Mutations in a minibinder against a Pseudoalteromonas ruthenica DUF6795 protein

The target is a DUF6795 domain-containing protein from Pseudoalteromonas ruthenica.

Target sequence: MFGIFKKHTVQLSPEVYGQVQHNGDALAHMTIHRDISYGDVYSDSVTTDEQGRFHFEEKNIESSKPGNMFDNEGIAQAIYVIVDDKKYTLWGTLIGQVEGNDIVAAKLKDLHCDIGREEKIYDFEFKDVPGRYQTIYGVCNLD

Starting binder sequence: QSDDESSSAIEAVLPLFKILIKIALHILERNRNRGGDDGEELEEAFSQLSELLRLYTRYLERERRQ

Predicted complex (target, then binder):
């Protein structure tokens, strides 16, 4: 009985602020795409300003998916830009059953990305789960 | 672009798929270097790849019927 009324607010993505360049030059007036997979695919987009800055509001949904022990909590996120028909990944990650990596969340408040860079992979260990990492892939500097 | 939601959803799947493959390959490499004990991380990545493939197939079927 109680399970029928259990809907949860699931944060698919926090608010994101960033800046994107191409070899040091602002990538101005470009569409930045955000795609999120969590039981379905959720997509939105924003446009960069003259300095290449972009902003995504947080994205939440109501879902009964949380609480399924088998595979319930995986969220895949992609932020990317398309330039001359080529996709450049700014931010790619999988958020698994271990929620919330504060270091990763802090990075999303101020992304600095350059599509002229090689793609890089970063591992951020969870504070409370040694040996488990949130892995980020893309062309943003996460140091 | 604004033609069809199914087409837009299909286009969204590919960037996600690329990311998940990159992460899975990274986990495999990390396992080889550390002596291989990231089974849960890899299972999570493959589970998401499988789910995304099922979504992609569903979206293709919807588009084909229209």

All structures and outcomes here are computed predictions, and none has been confirmed by experiment.

The first variant carries L16P. In the binder's first helix, L16 rests against target strand residues D35, S37, A76, Q77 and A78. Should L16P be adopted, the target is predicted to be held far more weakly, so the starting design remains the parent sequence. The variant cannot be placed on the target with confidence. Proline lacks leucine's reach and its backbone hydrogen-bond donor, so it probably both removes packing and distorts the helix.

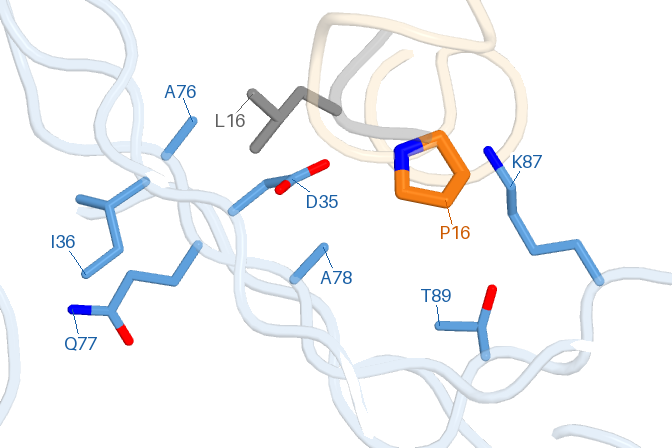
L16P beside target D35, A76, Q77 and A78, with the old side chain in gray, the new one in orange and target residues in blue. These views use one predicted model apiece and draw its polar contacts as dashes; only those that persist from model to model count as bonds in the text.

A9K changes a first-helix alanine that has no steady contact with the target. The computed verdict is that it stabilizes binding, and A9K enters the parent sequence. K9 forms a salt bridge with target D40 and lies against target V41. The likely benefit is that a long, positive side chain reaches an acidic loop residue that alanine cannot.

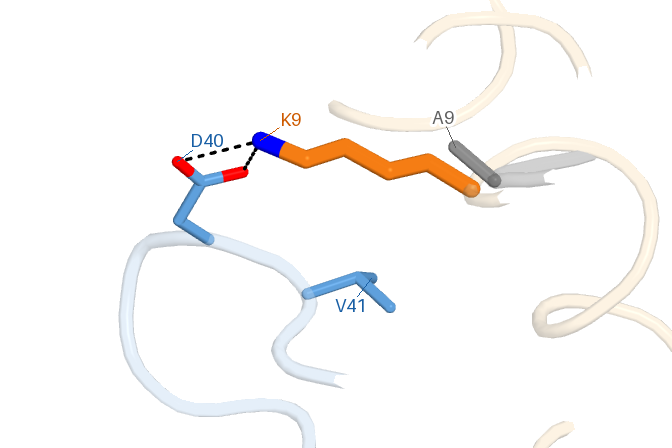
A9K with target D40 and V41.

R30H replaces a first-helix arginine that lies against target D123 and Y133 and forms a salt bridge with the aspartate. Taken on its own, R30H appears to disfavor binding in the prediction, and it is dropped. H30 makes no lasting target contact, although binder E41 gains a salt bridge with target R132. Histidine is probably too short, and too seldom charged, to stand in for arginine here.

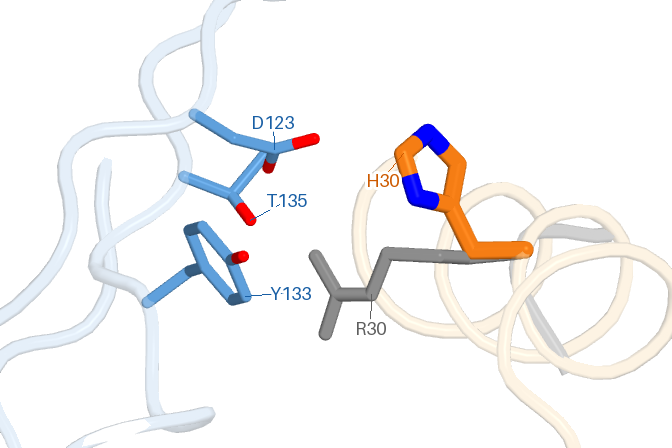
R30H with target D123, Y133 and T135.

The next variant combines K9P, K22E, E51K and L52S. Binder K9 engages target D40 and V41, and binder K22 leans on target Y137. In the second helix, E51 grazes target G39, and L52 grazes target S37 and V41. Grafting these mutations onto the parent sequence greatly loosens its predicted grip, and none is kept. K51 gains a hydrogen bond to target N72 and a salt bridge with target E73, and E22 still meets target Y137, but P9 and S52 have no steady contacts. Trading the useful K9 for a helix-breaking proline is a plausible cause, though the mutations are not separated.

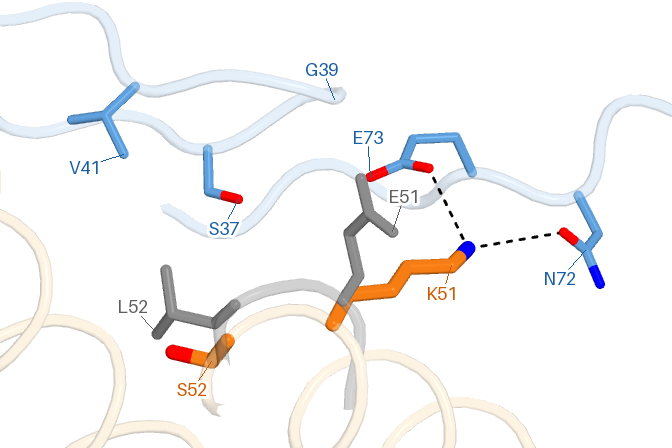
E51K and L52S with target S37, G39, V41, N72 and E73.

K22I, E40D, E41Y and L55P come together. Binder K22 touches target Y137, binder E40 and E41 meet target R132, the former through a salt bridge, and binder L55 covers target G39 and D40. Should this set be adopted, the target is expected to be held much more weakly, so the parent sequence stands. I22 keeps the lysine's contact, and Y41 reaches target L94 and G96. However, the shorter acid at binder position 40 hardly reaches R132, P55 loses its contacts, and binder Y59 loses its hydrogen bond to target D40. Proline may be disturbing the second helix, but the other mutations could share the blame.

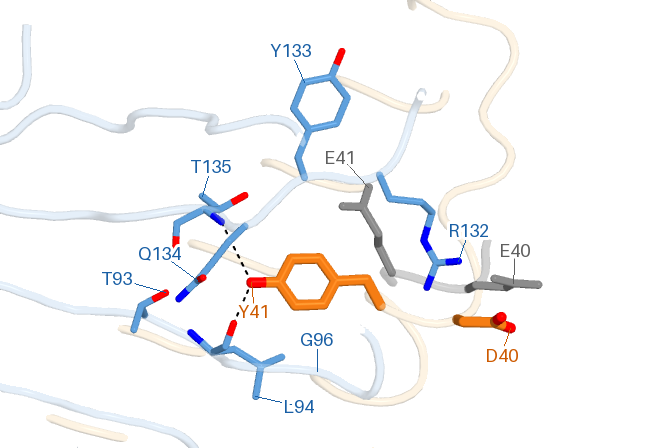
E41Y and E40D with target L94, G96, R132 and Y133.

S8A alters a first-helix serine that only brushes target S43. The computed verdict is roughly neutral for binding, and serine stays. A8 brushes the same residue, which suggests that the hydroxyl contributes little at this edge of the interface.

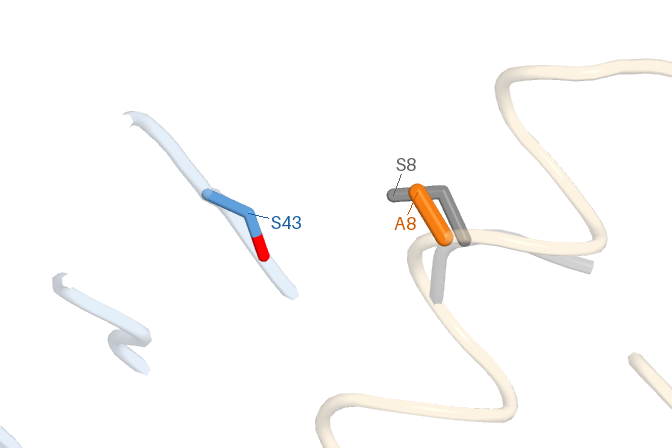
S8A with target S43.

E51D shortens a second-helix glutamate in marginal contact with target G39. Taken on its own, it appears about binding-neutral in the prediction and is not carried forward. D51 sits against target E73, bringing two negative charges close. Added packing and repulsion may offset each other, or both may be small.

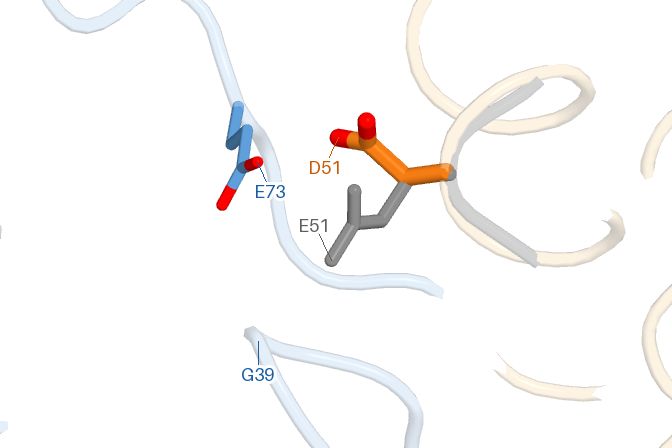
E51D with target G39 and E73.

Another variant joins K18S, I23M, R34S and Q48D. Binder K18 forms a salt bridge with target E119 and a hydrogen bond with target Y137, while binder I23 rests on target T93, L94 and T135. Binder R34 hydrogen-bonds to target Y133, and binder Q48 bonds to the backbone of target G74 and touches target L94. Grafting the set onto the parent sequence loosens its modelled grip, so it is set aside. S18 and S34 lose their contacts, and M23 keeps only target T135. D48 retains the backbone bond but lies close to the like-charged target E73. Lost polar contacts, thinner packing and repulsion could each contribute.

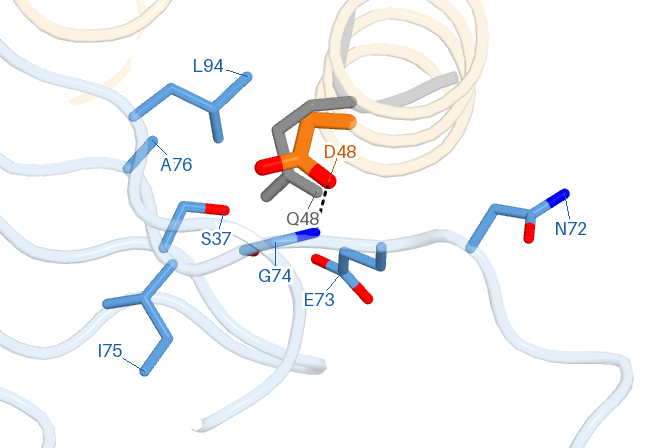
Q48D with target E73, G74 and L94.

L20Y changes a first-helix leucine seated on target A76 and L94. Should it be adopted, the target is predicted to be held far more weakly, and leucine is retained. Y20 touches the same pair, but binder I19, E41 and Q48 lose their packing on target T89, R132 and L94, respectively. New polar contacts from binder K22 and R30 evidently do not compensate. The larger ring probably fits this nonpolar patch poorly and nudges neighboring side chains away.

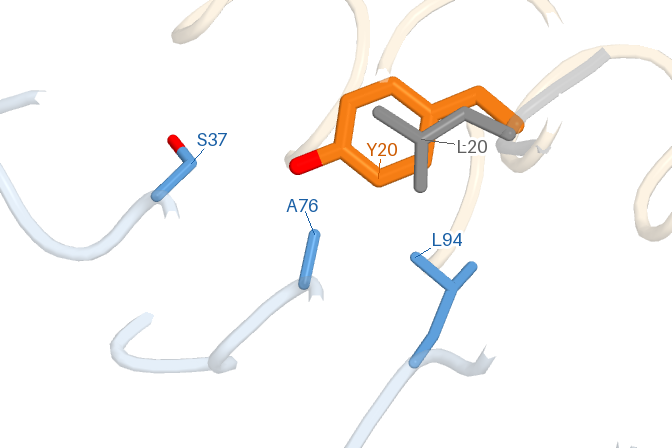
L20Y with target S37, A76 and L94.

I23P replaces the first-helix isoleucine that lies on target T93, L94 and T135. The predicted verdict is destabilizing for binding, and the parent sequence is unchanged. P23 still touches target L94 and T135 and adds target Y137, but binder K9, A12 and L16 each lose some packing. These distant losses suggest that proline changes how the helix lies along the target's strands.

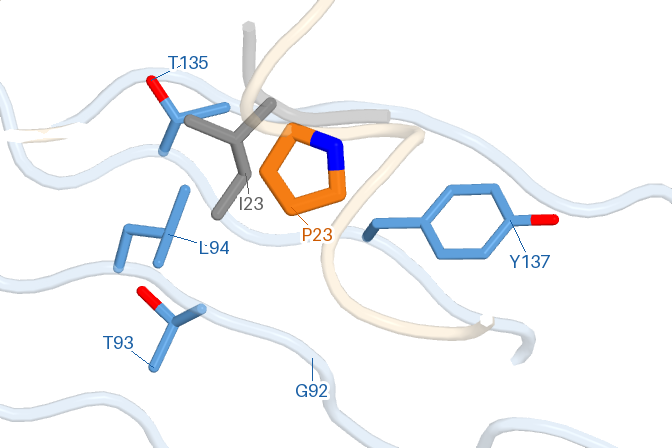
I23P with target T93, L94, T135 and Y137.

K22I, R30L, E44V and R54L exchange charged side chains for nonpolar ones. Binder K22 touches target Y137, binder R30 and E44 form salt bridges with target D123 and R132, respectively, and binder R54 skims target G39. Taken together, the mutations appear to disfavor binding strongly in the prediction and are discarded. No reliable bound arrangement emerges, so there are no new contacts to interpret. Losing the R30 salt bridge may contribute, as it seems to in R30H.

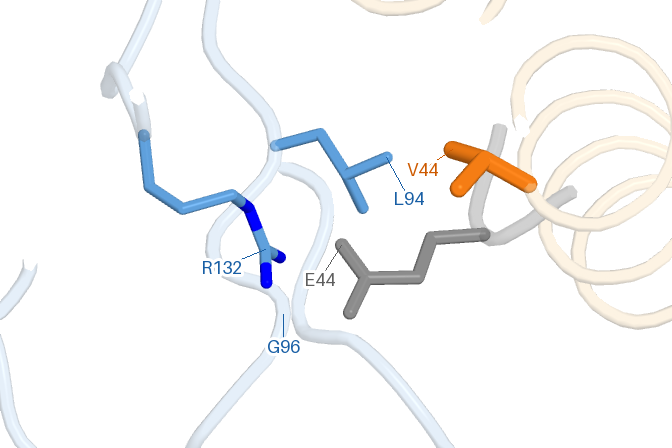
E44V with target L94, G96 and R132, the variant being overlaid on the pose of the parent sequence.

L20F, K22W, S47Y and Y59W each install a large aromatic side chain. Binder L20 sits on target A76 and L94, binder K22 meets target Y137, and binder S47 just reaches target N72. Binder Y59 hydrogen-bonds to target D40 and the backbone of target V41. Grafting these onto the parent sequence sharply loosens its expected grip, and none is adopted. The binder's placement is too uncertain for contacts to explain the result. Crowding at position 20 would agree with L20Y, and tryptophan lacks the hydroxyl of Y59.

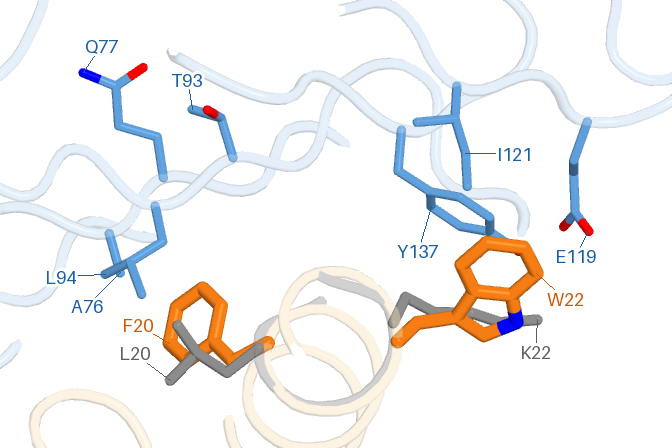
K22W and L20F with target A76, L94, E119 and Y137.

L16M, I19V, E41D and E51Y form the next variant. Binder L16 lies on target D35, A76, Q77 and A78, and binder I19 on target A78, T89, G92 and Y137. Binder E41 touches target R132, and binder E51 grazes target G39. Should the set be adopted, the predicted hold on the target becomes far weaker, so it is left out. M16 keeps the leucine's contacts, but V19 loses target A78 and T89, and D41 loses its contact. Y51 hydrogen-bonds to target S37 and G74, while the binder shifts and its K9 parts from target D40 and V41. Reduced packing at position 19 and a ring wedged in at position 51 may both encourage the shift.

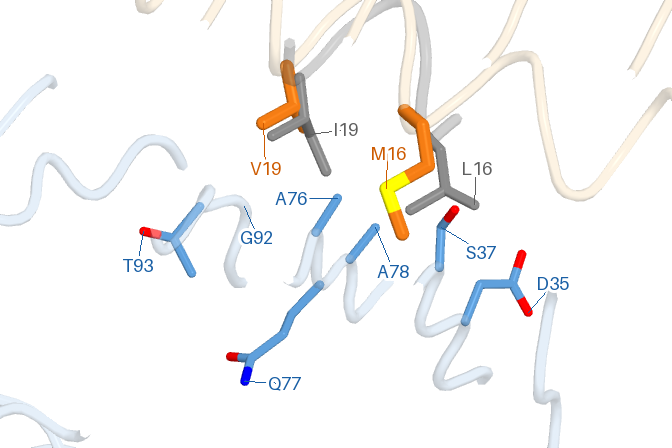
L16M and I19V with target D35, A76, Q77, A78 and G92.

L16W is combined with E41R, S47T and L52M. Binder L16 occupies its patch around target A76 and A78, and binder E41 touches target R132. Binder S47 lightly contacts target N72, as binder L52 does target S37 and V41. The computed verdict is strongly destabilizing for binding, and the parent sequence stays. With no dependable pose, the cause is uncertain. Tryptophan may be too large for the leucine's site, and R41 may repel target R132.

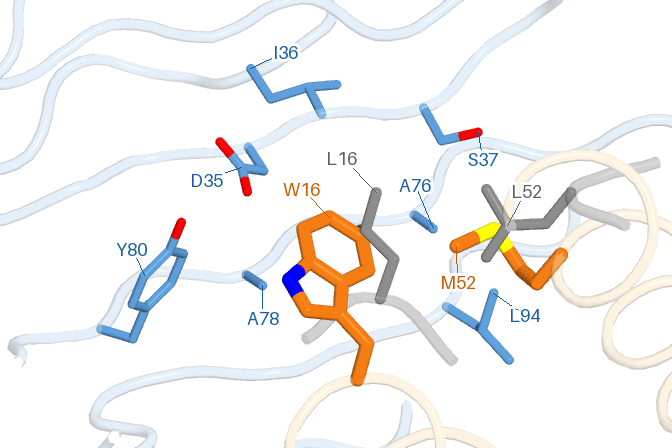
L16W and L52M with target D35, S37, A76 and A78.

E40K reverses the charge of the binder glutamate that forms a salt bridge with target R132. Taken on its own, it appears approximately neutral for predicted binding and is not kept. K40 scarcely touches that arginine. Elsewhere, binder K22 gains a salt bridge with target E119, and binder K18 loses packing on target Y137. The original salt bridge may be worth little, or the new one may make up for it.

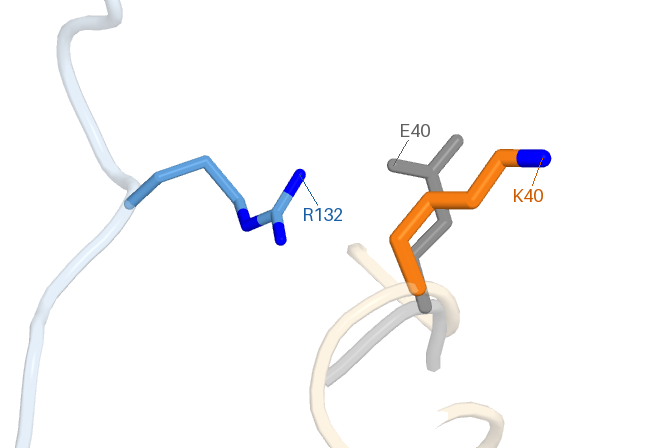
E40K with target R132.

P15H, D37H, E44F and Q48N are introduced together. Binder P15 rests on target Y80 and K87, and binder D37 has no steady contact. Binder E44 forms a salt bridge with target R132, and binder Q48 meets target G74 and L94. Grafting these onto the parent sequence improves its predicted grip, and all four are carried forward.

H15 keeps the proline's contacts and adds a hydrogen bond to target T89, while H37 remains unengaged. F44 spreads across target N72, E73, G74, L94, I95 and G96. N48 preserves the bond to the backbone of target G74 and touches target E73 and L94. The gain comes even though binder positions 18 and 44 lose their salt bridges. Burial of the phenylalanine ring and removal of a proline from the first helix are both plausible reasons, but no variant isolates either.

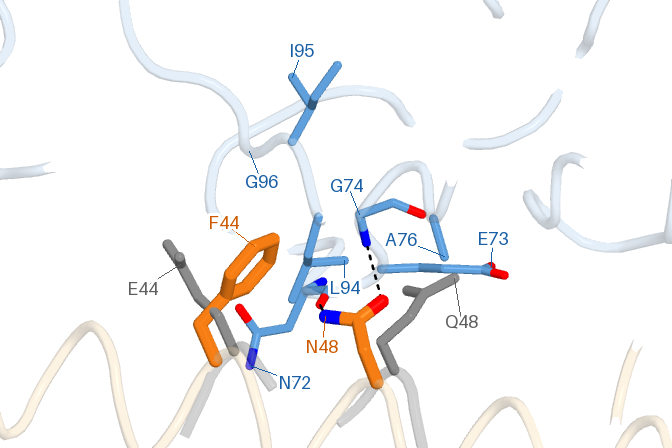
Q48N and E44F with target N72, E73, G74, L94, I95 and G96.

E11H, L16W, F44I and L52Y are made on this new parent sequence. Binder E11 and L52 only skim target K87 and S37, respectively. Binder L16 sits on target S37, A76, Q77 and A78, and binder F44 covers the patch just described. Should these mutations be adopted, the target is expected to be held far more weakly, and they are dropped. H11 has no steady contact, and Y52 leans on target S37. W16 moves to target D35 and V41, I44 keeps only target L94 and G96, and binder I19 and L20 lose target A78 and A76, respectively. Tryptophan may lift the helix off the strands, and the reduced coverage at position 44 may add to the loss.

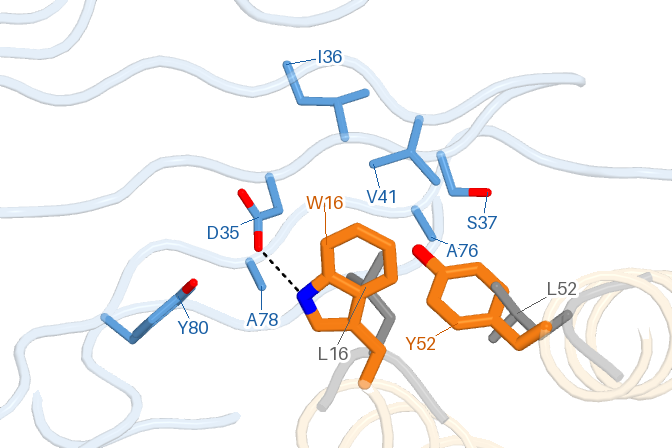
L16W and L52Y with target D35, S37, V41, A76 and A78.

The best design overall carries A9K, P15H, D37H, E44F and Q48N. It is predicted to bind far better than the starting design, and its interface is modelled with confidence.

Final binder sequence: QSDDESSSKIEAVLHLFKILIKIALHILERNRNRGGHDGEELEFAFSNLSELLRLYTRYLERERRQ

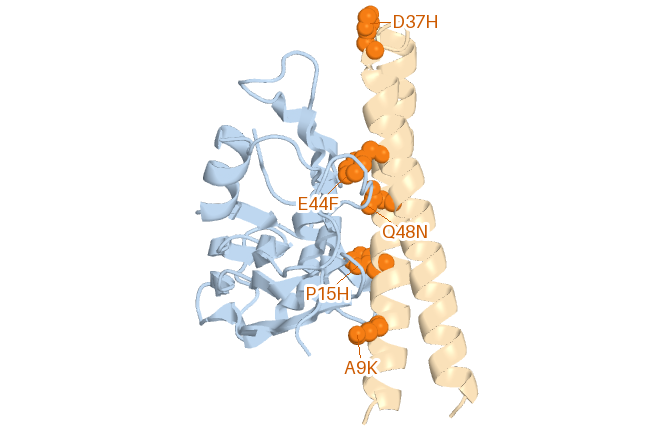
The whole final complex, with the target in pale blue, the binder in pale orange and side chains that differ from the start as orange spheres.

The predictions favor a binder whose first helix lays medium-sized aliphatic side chains, L16, I19, L20 and I23, on the target's strands around A76, A78, L94 and T135. Long, positive side chains are favored on either side of that row, with binder K9 reaching target D40 and binder R30 reaching target D123. As a group, the predictions also favor a histidine at binder position 15 near target T89, an aromatic ring at 44 between the target's G74 and G96 loops, and a neutral amide at 48 that bonds to the target backbone. Binder H26, L55 and Y59 supply further contacts, though none is tested alone, and binder positions 8, 40 and 51 tolerate the single mutations tried.

The predictions argue against introducing proline into the contacting helices, shortening binder R30, or placing a bulky ring at binder position 20. Tryptophan at binder position 16 also looks best avoided, although that evidence comes only from variants with several mutations.